Biochemist: The target is a ribosomal protein eL8/eL30/eS12/Gadd45 domain-containing protein from Gemmatimonadota.

Target sequence: MSRLLPTRPRTGTNRRRRKVSHDRLLGLLGLGERGGRVVIGVDGTRAVLQRDDCAVVVMAEDASPRSVAKVRALAAGKGVTVINGPSADRLGARLGRPPVMVVAVRDRALAAGLLAAHDHRDGT

Starting binder: DERYDEFFDLMEDLSDARSPRDRARAAREIRKFLRYARRSGDEEDSYLFLRFYRIILAYLRRNQ

Folding the sequences together gives this model.
């Protein structure tokens, strides 16, 4: 029943890179979830940040600033990078969950892969 | 799942390797794992394992 936008554009190199980057990021998150290396949700993310067990945070592009404000502040204080991911709906669908606003990544190799996929996008 | 745990442990070894010898050993073990995963498992997971390995390897080459 899910009806996504039509096929990806044939042109627009930056647009294709962004879509491929999000697909790669989602694939890595799915692999991480299957391996028990991610924690889903605001409360869980705050907990792993507090105990210094968080390598990177992935945050939905449409996350409510209010709902994730404490995660952003804690990540900044801990020096943990926050990656701007796809929509909460796409994160949720990939992870087999309802819409997901934030994911904490506990695995350093997975975090490196996510950062590389993010940097390949546009460097910001 | 023991397969996922093994894969991520191997990837962590690769990421943490401090010498060319340790990196080569870690990469060899990951390639061995990928071969077995392909033969015995879900093709989608095998593809994702391979993609993840290649992404990390490229990242490590840039940050050496």
């Amino acid at each position: 029943m899910s009806r996504l936008l039509p096929t990806r554009p044939r042109t627009g190199t930056n647009r294709r890179r962004r879509k491929v980057s999000h697909d790669r990021l989602l694939g890595l998150l799915g692999l991480g979830e299957r391996g028990g290396r991610v924690v889903i949700g605001v409360d869980g993310t705050r907990a792993v940040l507090q105990r210094d067990d968080c390598a990177v945070v992935v945050m939905a592009e449409d996350a409510s600033p209010r709902s994730v404000a404490k995660v952003r502040a804690l990540a900044a204080g801990k020096g943990v990078t926050v990656i701007n991911g796809p929509s909460a709906d796409r994160l949720g669908a990939r992870l087999g969950r309802p819409p997901v606003m934030v994911v904490a990544v506990r695995d350093r190799a997975l975090a490196a892969g996510l950062l590389a996929a993010h940097d390949h996008r546009d460097g910001t | 799942d023991e397969r996922y745990d093994e894969f991520f442990d191997l990837m962590e070894d690769l990421s943490d390797a401090r010498s060319p010898r340790d990196r080569a050993r870690a990469a060899r073990e990951i390639r061995k794992f990928l071969r077995y995963a392909r033969r015995s498992g879900d093709e989608e997971d095998s593809y994702l394992f391979l993609r993840f390995y290649r992404i990390i390897l490229a990242y490590l080459r840039r940050n050496q």

Structural biologist: The structures are computed, so every effect on binding is a prediction, not a measurement.

Biochemist: The starting binder has no reliable placement on the target, so its contacts are unknown. How would you describe the impact of mutating its Tyr4 to Glu, in helix 1?

Structural biologist: Negative, by prediction. This design can't be placed either, so contacts offer no explanation. The starting binder remains our reference.

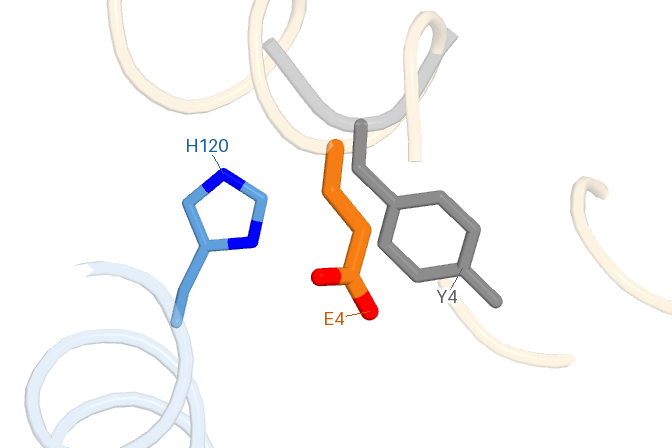
Tyr4 to Glu, with the old binder overlaid on the new pose, shows the old side chain in gray, the new in orange and target His120 in blue. Only one of the repeated predictions is pictured each time, with dashes for its possible hydrogen bonds; some don't hold up in repeat predictions, and the text doesn't count them.

Biochemist: Would you categorise Asp5 to Gly, also in helix 1, as affinity-enhancing, reducing or neutral?

Structural biologist: Neutral, as modelled. Gly5 only grazes target Arg37, and the reference keeps Asp5.

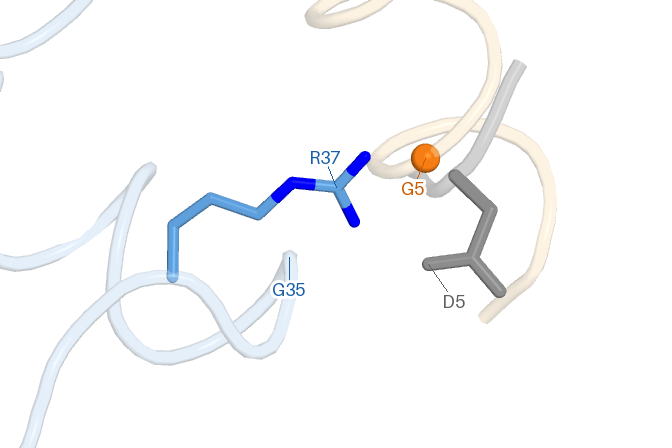
Asp5 to Gly is shown with target Gly35 and Arg37.

Biochemist: Is Leu48 to Glu, in helix 3, expected to enhance or reduce affinity?

Structural biologist: It's expected to enhance it, and this becomes the reference. The binder now has a defined pose, with Glu48 against target Leu31. Glutamate may suit a partly exposed spot, its stem packing while its charge stays in water.

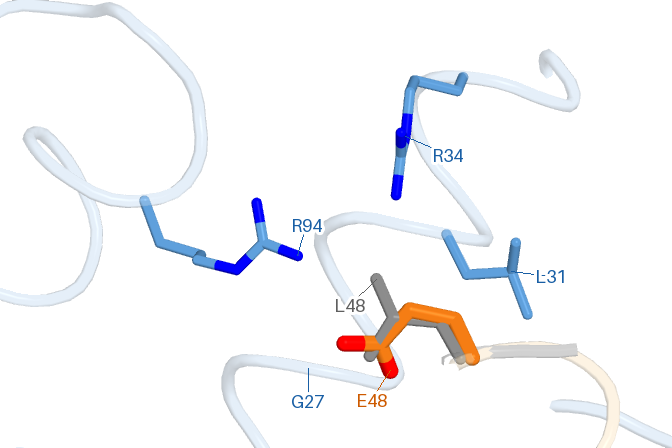
Leu48 to Glu is shown with target Gly27, Leu31, Arg34 and Arg94.

Biochemist: In that pose, Phe8 of helix 1 rests on target Leu31, Arg37 and Leu110. Is the effect of Phe8 to Tyr positive, negative or null?

Structural biologist: Strongly negative in the prediction, and the pose becomes uncertain. The only addition is a hydroxyl, which this largely greasy site probably cannot accommodate.

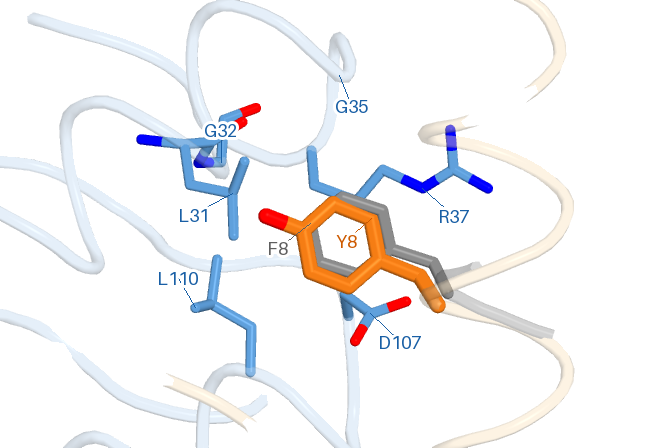
Phe8 to Tyr is overlaid on the earlier pose, with target Leu31, Arg37 and Leu110.

Biochemist: Along helix 1, Asp5 forms a salt bridge with target Arg37, and Glu12 with target Arg108. How is binding affected by combining Asp5 to Lys, Phe8 to Tyr and Glu12 to Asp?

Structural biologist: Very negatively, as computed, with no dependable pose. Tyr8 could account for that alone, though Lys5 may also repel Arg37.

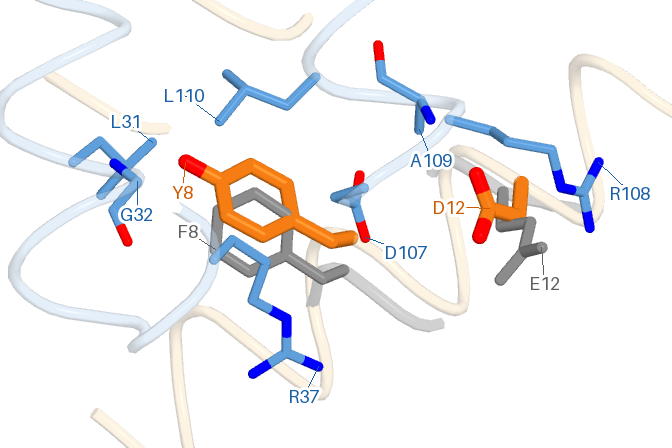
Phe8 to Tyr and Glu12 to Asp are overlaid on the earlier pose, with target Leu31, Arg37 and Arg108.

Biochemist: Take Glu12 to Arg, at that same bridge to target Arg108. Gain, loss or neutral?

Structural biologist: A large predicted gain, and the new reference. The pose shifts, and Arg12 lies against target Asp107, Arg108 and Ala109, forming a salt bridge with Asp107. That pairing and the packing apparently outweigh having the target's positive Arg37 and Arg108 nearby.

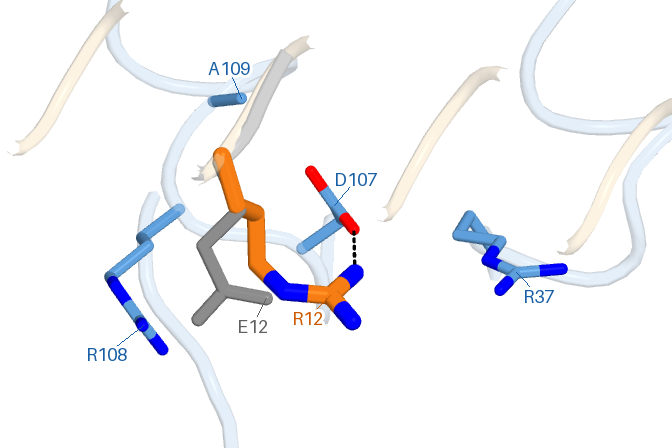
Glu12 to Arg is shown with target Arg37, Asp107, Arg108 and Ala109.

Biochemist: Binder Tyr4 now lies against target Leu31, Arg34 and Gly35. How would you describe the impact of Tyr4 to His?

Structural biologist: Negative, the prediction suggests. His4 keeps Arg34 and Gly35 but loses Leu31, while binder Ile56 picks up target Gly113. The smaller, more polar ring probably covers the hydrophobic surface less well.

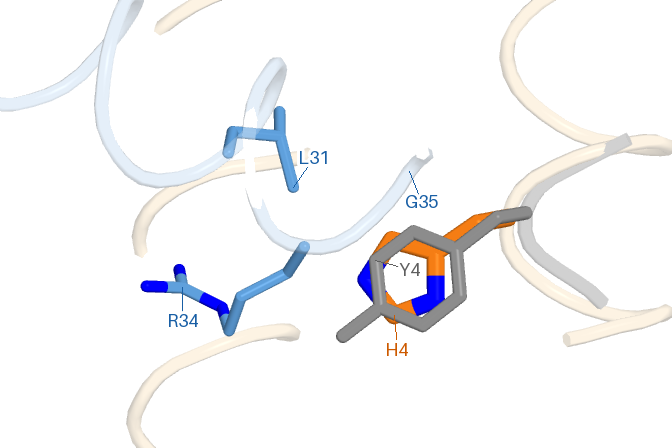
Tyr4 to His is shown with target Leu31, Arg34 and Gly35.

Biochemist: Glu6 in helix 1 and Gln64 at the binder's tail make no lasting target contact. How would you categorise Glu6 to Arg and Gln64 to Leu together with Tyr4 to His?

Structural biologist: Sharply affinity-reducing, as modelled, and the binder has no settled placement. His4 alone costs less, so the other mutations probably contribute, though contacts don't show how.

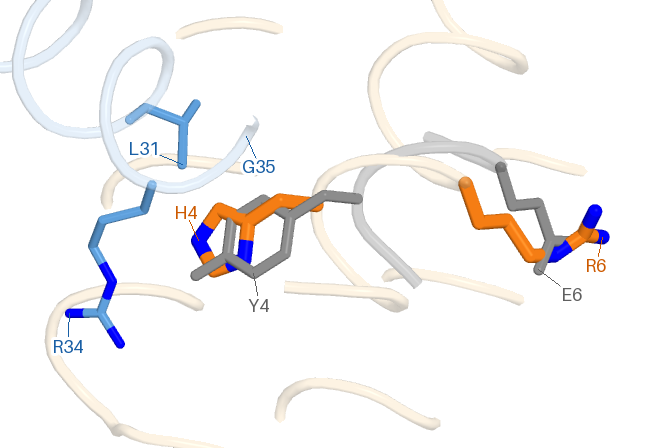
Tyr4 to His and Glu6 to Arg are shown with target Leu31, Arg34 and Gly35.

Biochemist: Binder Phe8 sits on target Leu31, Arg37 and Leu110, Glu48 on target Gly27 and Leu31, and Tyr59 of helix 3 on target Ala116. Should Phe8 to Glu, Glu48 to Gln and Tyr59 to Val together enhance or reduce affinity?

Structural biologist: They're expected to reduce it greatly, and no clear pose emerges. A charge between the target leucines is my main suspect, but the mutations aren't separated.

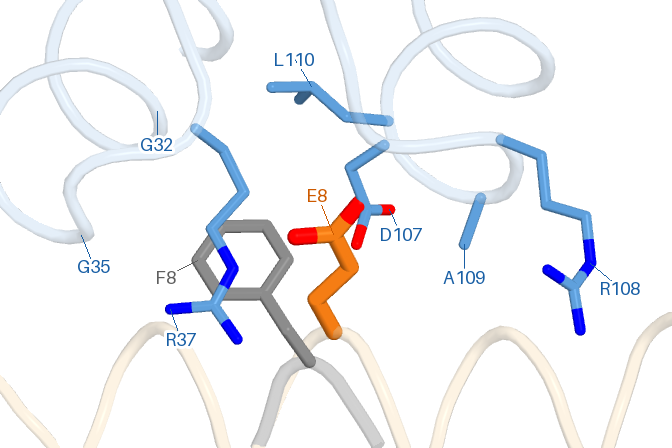
Phe8 to Glu is overlaid on the earlier pose, with target Arg37, Asp107 and Leu110.

Biochemist: Ile55 in helix 3 touches target Leu28 and Gly113. Is the effect of Ile55 to Met positive, negative or null?

Structural biologist: Negative, as computed. Met55 keeps Leu28 and reaches target Arg24 and Ala117 but leaves Gly113, while binder Phe8 adds target Asp107. Branched isoleucine may fit better over the shallow surface at that glycine.

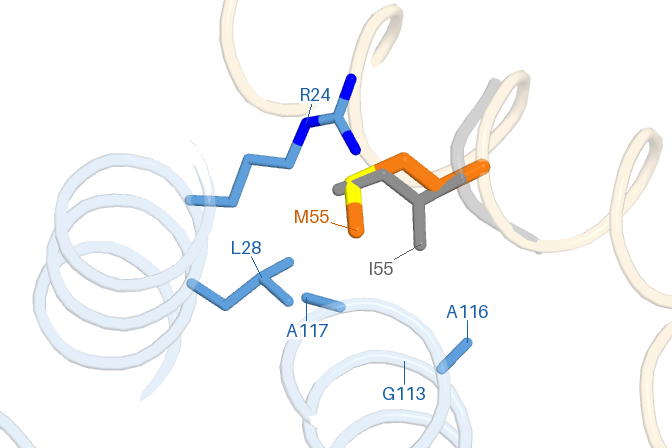
Ile55 to Met is shown with target Arg24, Leu28, Gly113 and Ala117.

Biochemist: In helix 3, Glu44 has no steady partner, Arg51 brushes target Asp23 and Gly27, and Phe52 nestles among target Leu28, Leu31, Ala109 and Leu110. How is binding affected by Glu44 to Asp, Arg51 to Gln and Phe52 to Tyr?

Structural biologist: Very negatively, by prediction. Tyr52 keeps those neighbours and hydrogen-bonds to the backbone of Ala109 and Leu110, while Asp44 and Gln51 make no stable contact. Binder Glu48 trades target Gly27 for a salt bridge with target Arg34. Burying the hydroxyl may cost more than its bonds repay, but no single mutation can be blamed.

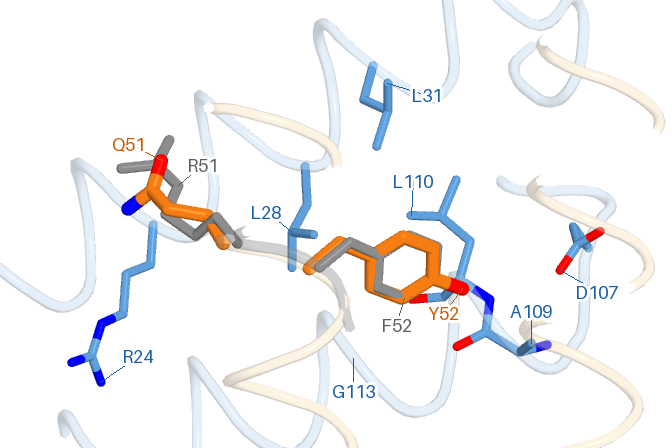
Phe52 to Tyr and Arg51 to Gln are shown with target Leu28, Leu31, Ala109 and Leu110.

Biochemist: And Arg51 to Phe alone, replacing that light touch on target Asp23 and Gly27: gain, loss or neutral?

Structural biologist: Predicted neutral, so Arg51 stays. Phe51 meets target Arg24, Gly27 and Leu28, binder Phe8 adds target Asp107, and Glu48 makes the same trade as before. The extra packing brings no evident benefit.

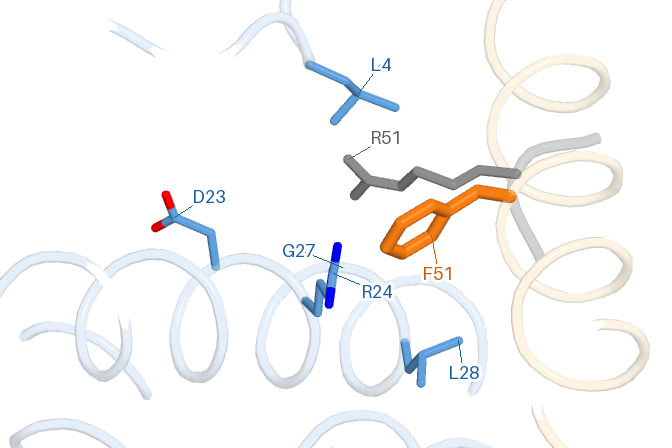
Arg51 to Phe is shown with target Asp23, Arg24, Gly27 and Leu28.

Biochemist: Ser15 in helix 1 touches target Ala109, and Ala58 in helix 3 has no regular contact. What's the impact of Ser15 to Val and Ala58 to Glu, plus Tyr4 to His beside target Leu31?

Structural biologist: Positive, as modelled, and all three enter the reference. His4 again loses Leu31, Val15 rests on Ala109, Glu58 forms a salt bridge with target Arg24, and Phe8 adds target Asp107. Since His4 alone is unfavourable, the greasier Val15, the new bridge or both probably compensate.

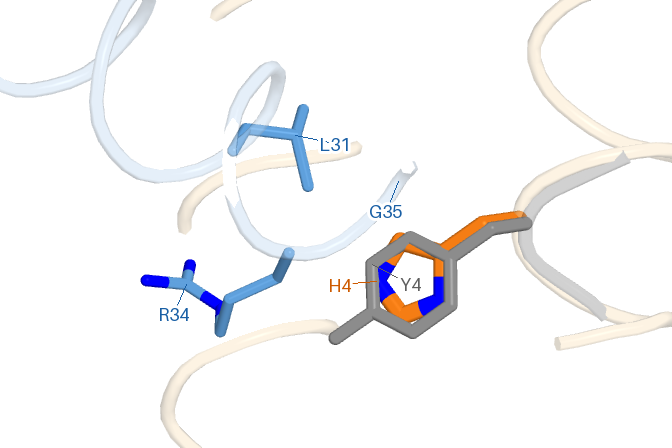
Tyr4 to His is shown with target Leu31, Arg34 and Gly35.

Biochemist: Met11 in helix 1 grazes target Ala109, Ser46 in helix 3 has no consistent contact, and Arg51 skims target Asp23, Arg24 and Gly27. How would you categorise Met11 to Gly, Ser46 to Ala and Arg51 to Phe?

Structural biologist: Strongly affinity-reducing, by prediction. The binder sits differently, with Phe51 on target Ala116, Gly11 just reaching target Leu31 and Ala46 still unengaged. Phe51 is tolerated alone in the earlier reference, so glycine loosening helix 1 is a plausible, unproven cause.

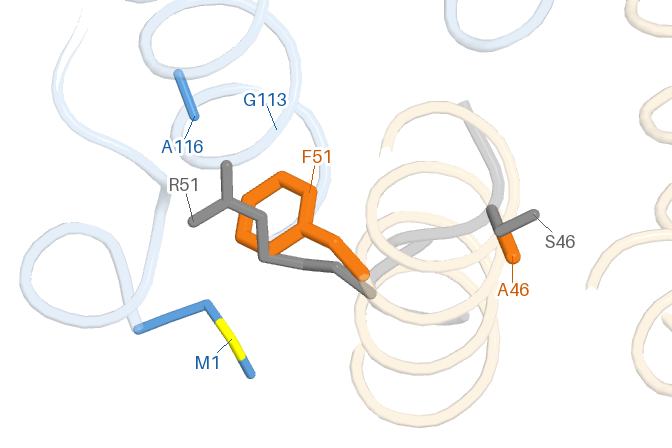
Arg51 to Phe and Ser46 to Ala are shown with target Met1, Gly113 and Ala116, the old binder overlaid on the new pose.

Biochemist: Binder Phe52 still contacts target Leu28, Leu31, Ala109 and Leu110. Is Phe52 to Leu expected to enhance or reduce affinity?

Structural biologist: It's expected to do neither, so Phe52 stays. Leu52 holds Leu28 and Leu110, which may be enough. Binder Glu44 and Arg51 gain packing on target Arg34 and Arg24 respectively, while Ile55 leaves target Leu28 and Glu58 loses its bridge.

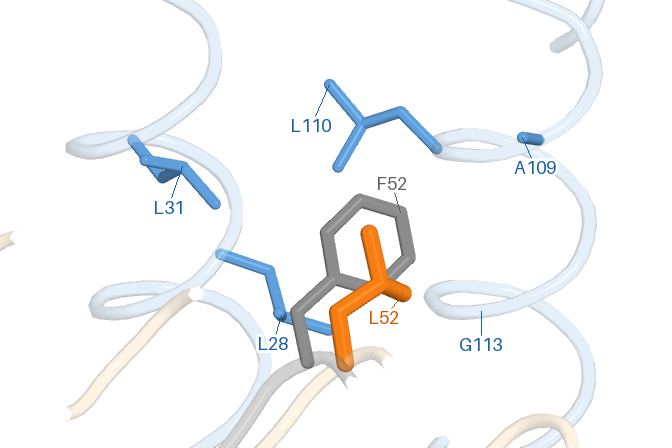
Phe52 to Leu is shown with target Leu28, Leu31, Ala109 and Leu110.

Biochemist: In this reference, Ile55 contacts target Arg24, Leu28 and Gly113. Is Ile55 to Met positive, negative or null here?

Structural biologist: Negative, as computed. Met55 keeps Arg24 and Leu28 but not Gly113. Binder Glu48 also loses target Gly27, and Glu58 its bridge. Both methionine designs give up Gly113, which suggests that fit matters.

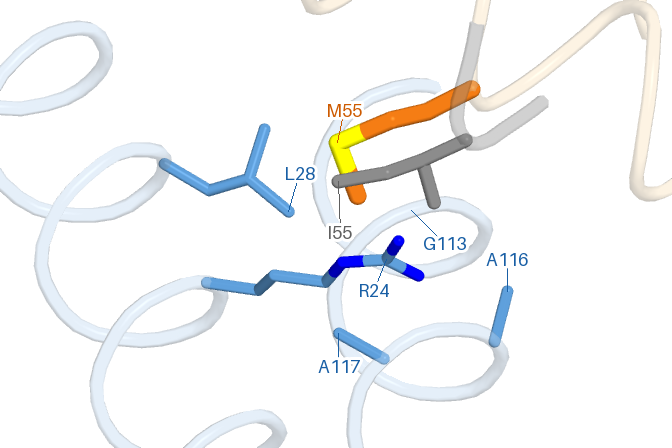
Ile55 to Met is shown with target Arg24, Leu28 and Gly113.

Biochemist: Which design comes out best overall?

Structural biologist: The one carrying Leu48 to Glu, Glu12 to Arg, Tyr4 to His, Ser15 to Val and Ala58 to Glu. It is predicted to bind far better than the start, with a confidently modelled interface.

Its sequence: DERHDEFFDLMRDLVDARSPRDRARAAREIRKFLRYARRSGDEEDSYEFLRFYRIILEYLRRNQ

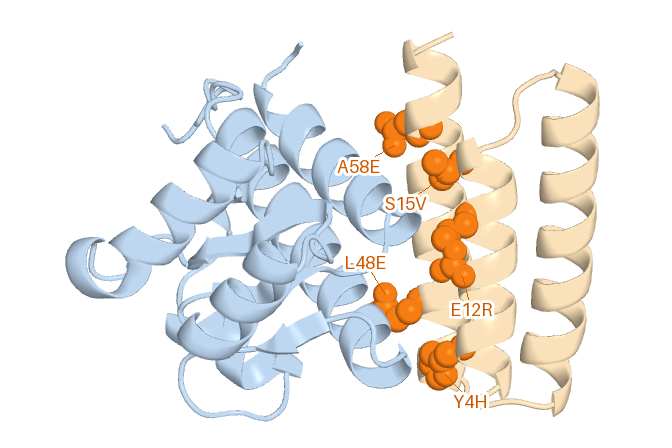
The whole complex shows the target in pale blue and the binder in pale orange, with side chains that differ from the start as orange spheres.

Biochemist: So what does this target want from a binder?

Structural biologist: The predictions favor hydrophobic side chains over target Leu28, Leu31, Leu110 and Gly113: phenylalanine at binder position 8, phenylalanine or leucine at 52, and isoleucine at 55. At position 4, tyrosine beats histidine when compared alone.

Around that core they favor charged residues, most clearly Arg12, paired with target Asp107, and Glu48. The best design also pairs binder Asp5 with target Arg37, Asp16 with target Arg108, Glu44 and Asp45 with target Arg34, and Glu58 with target Arg24, though none of these bridges is shown to be essential.

They argue against tyrosine at 8 and methionine at 55. A charge at 8, tyrosine at 52 and glycine at 11 also look risky, but that evidence comes only from combined mutations.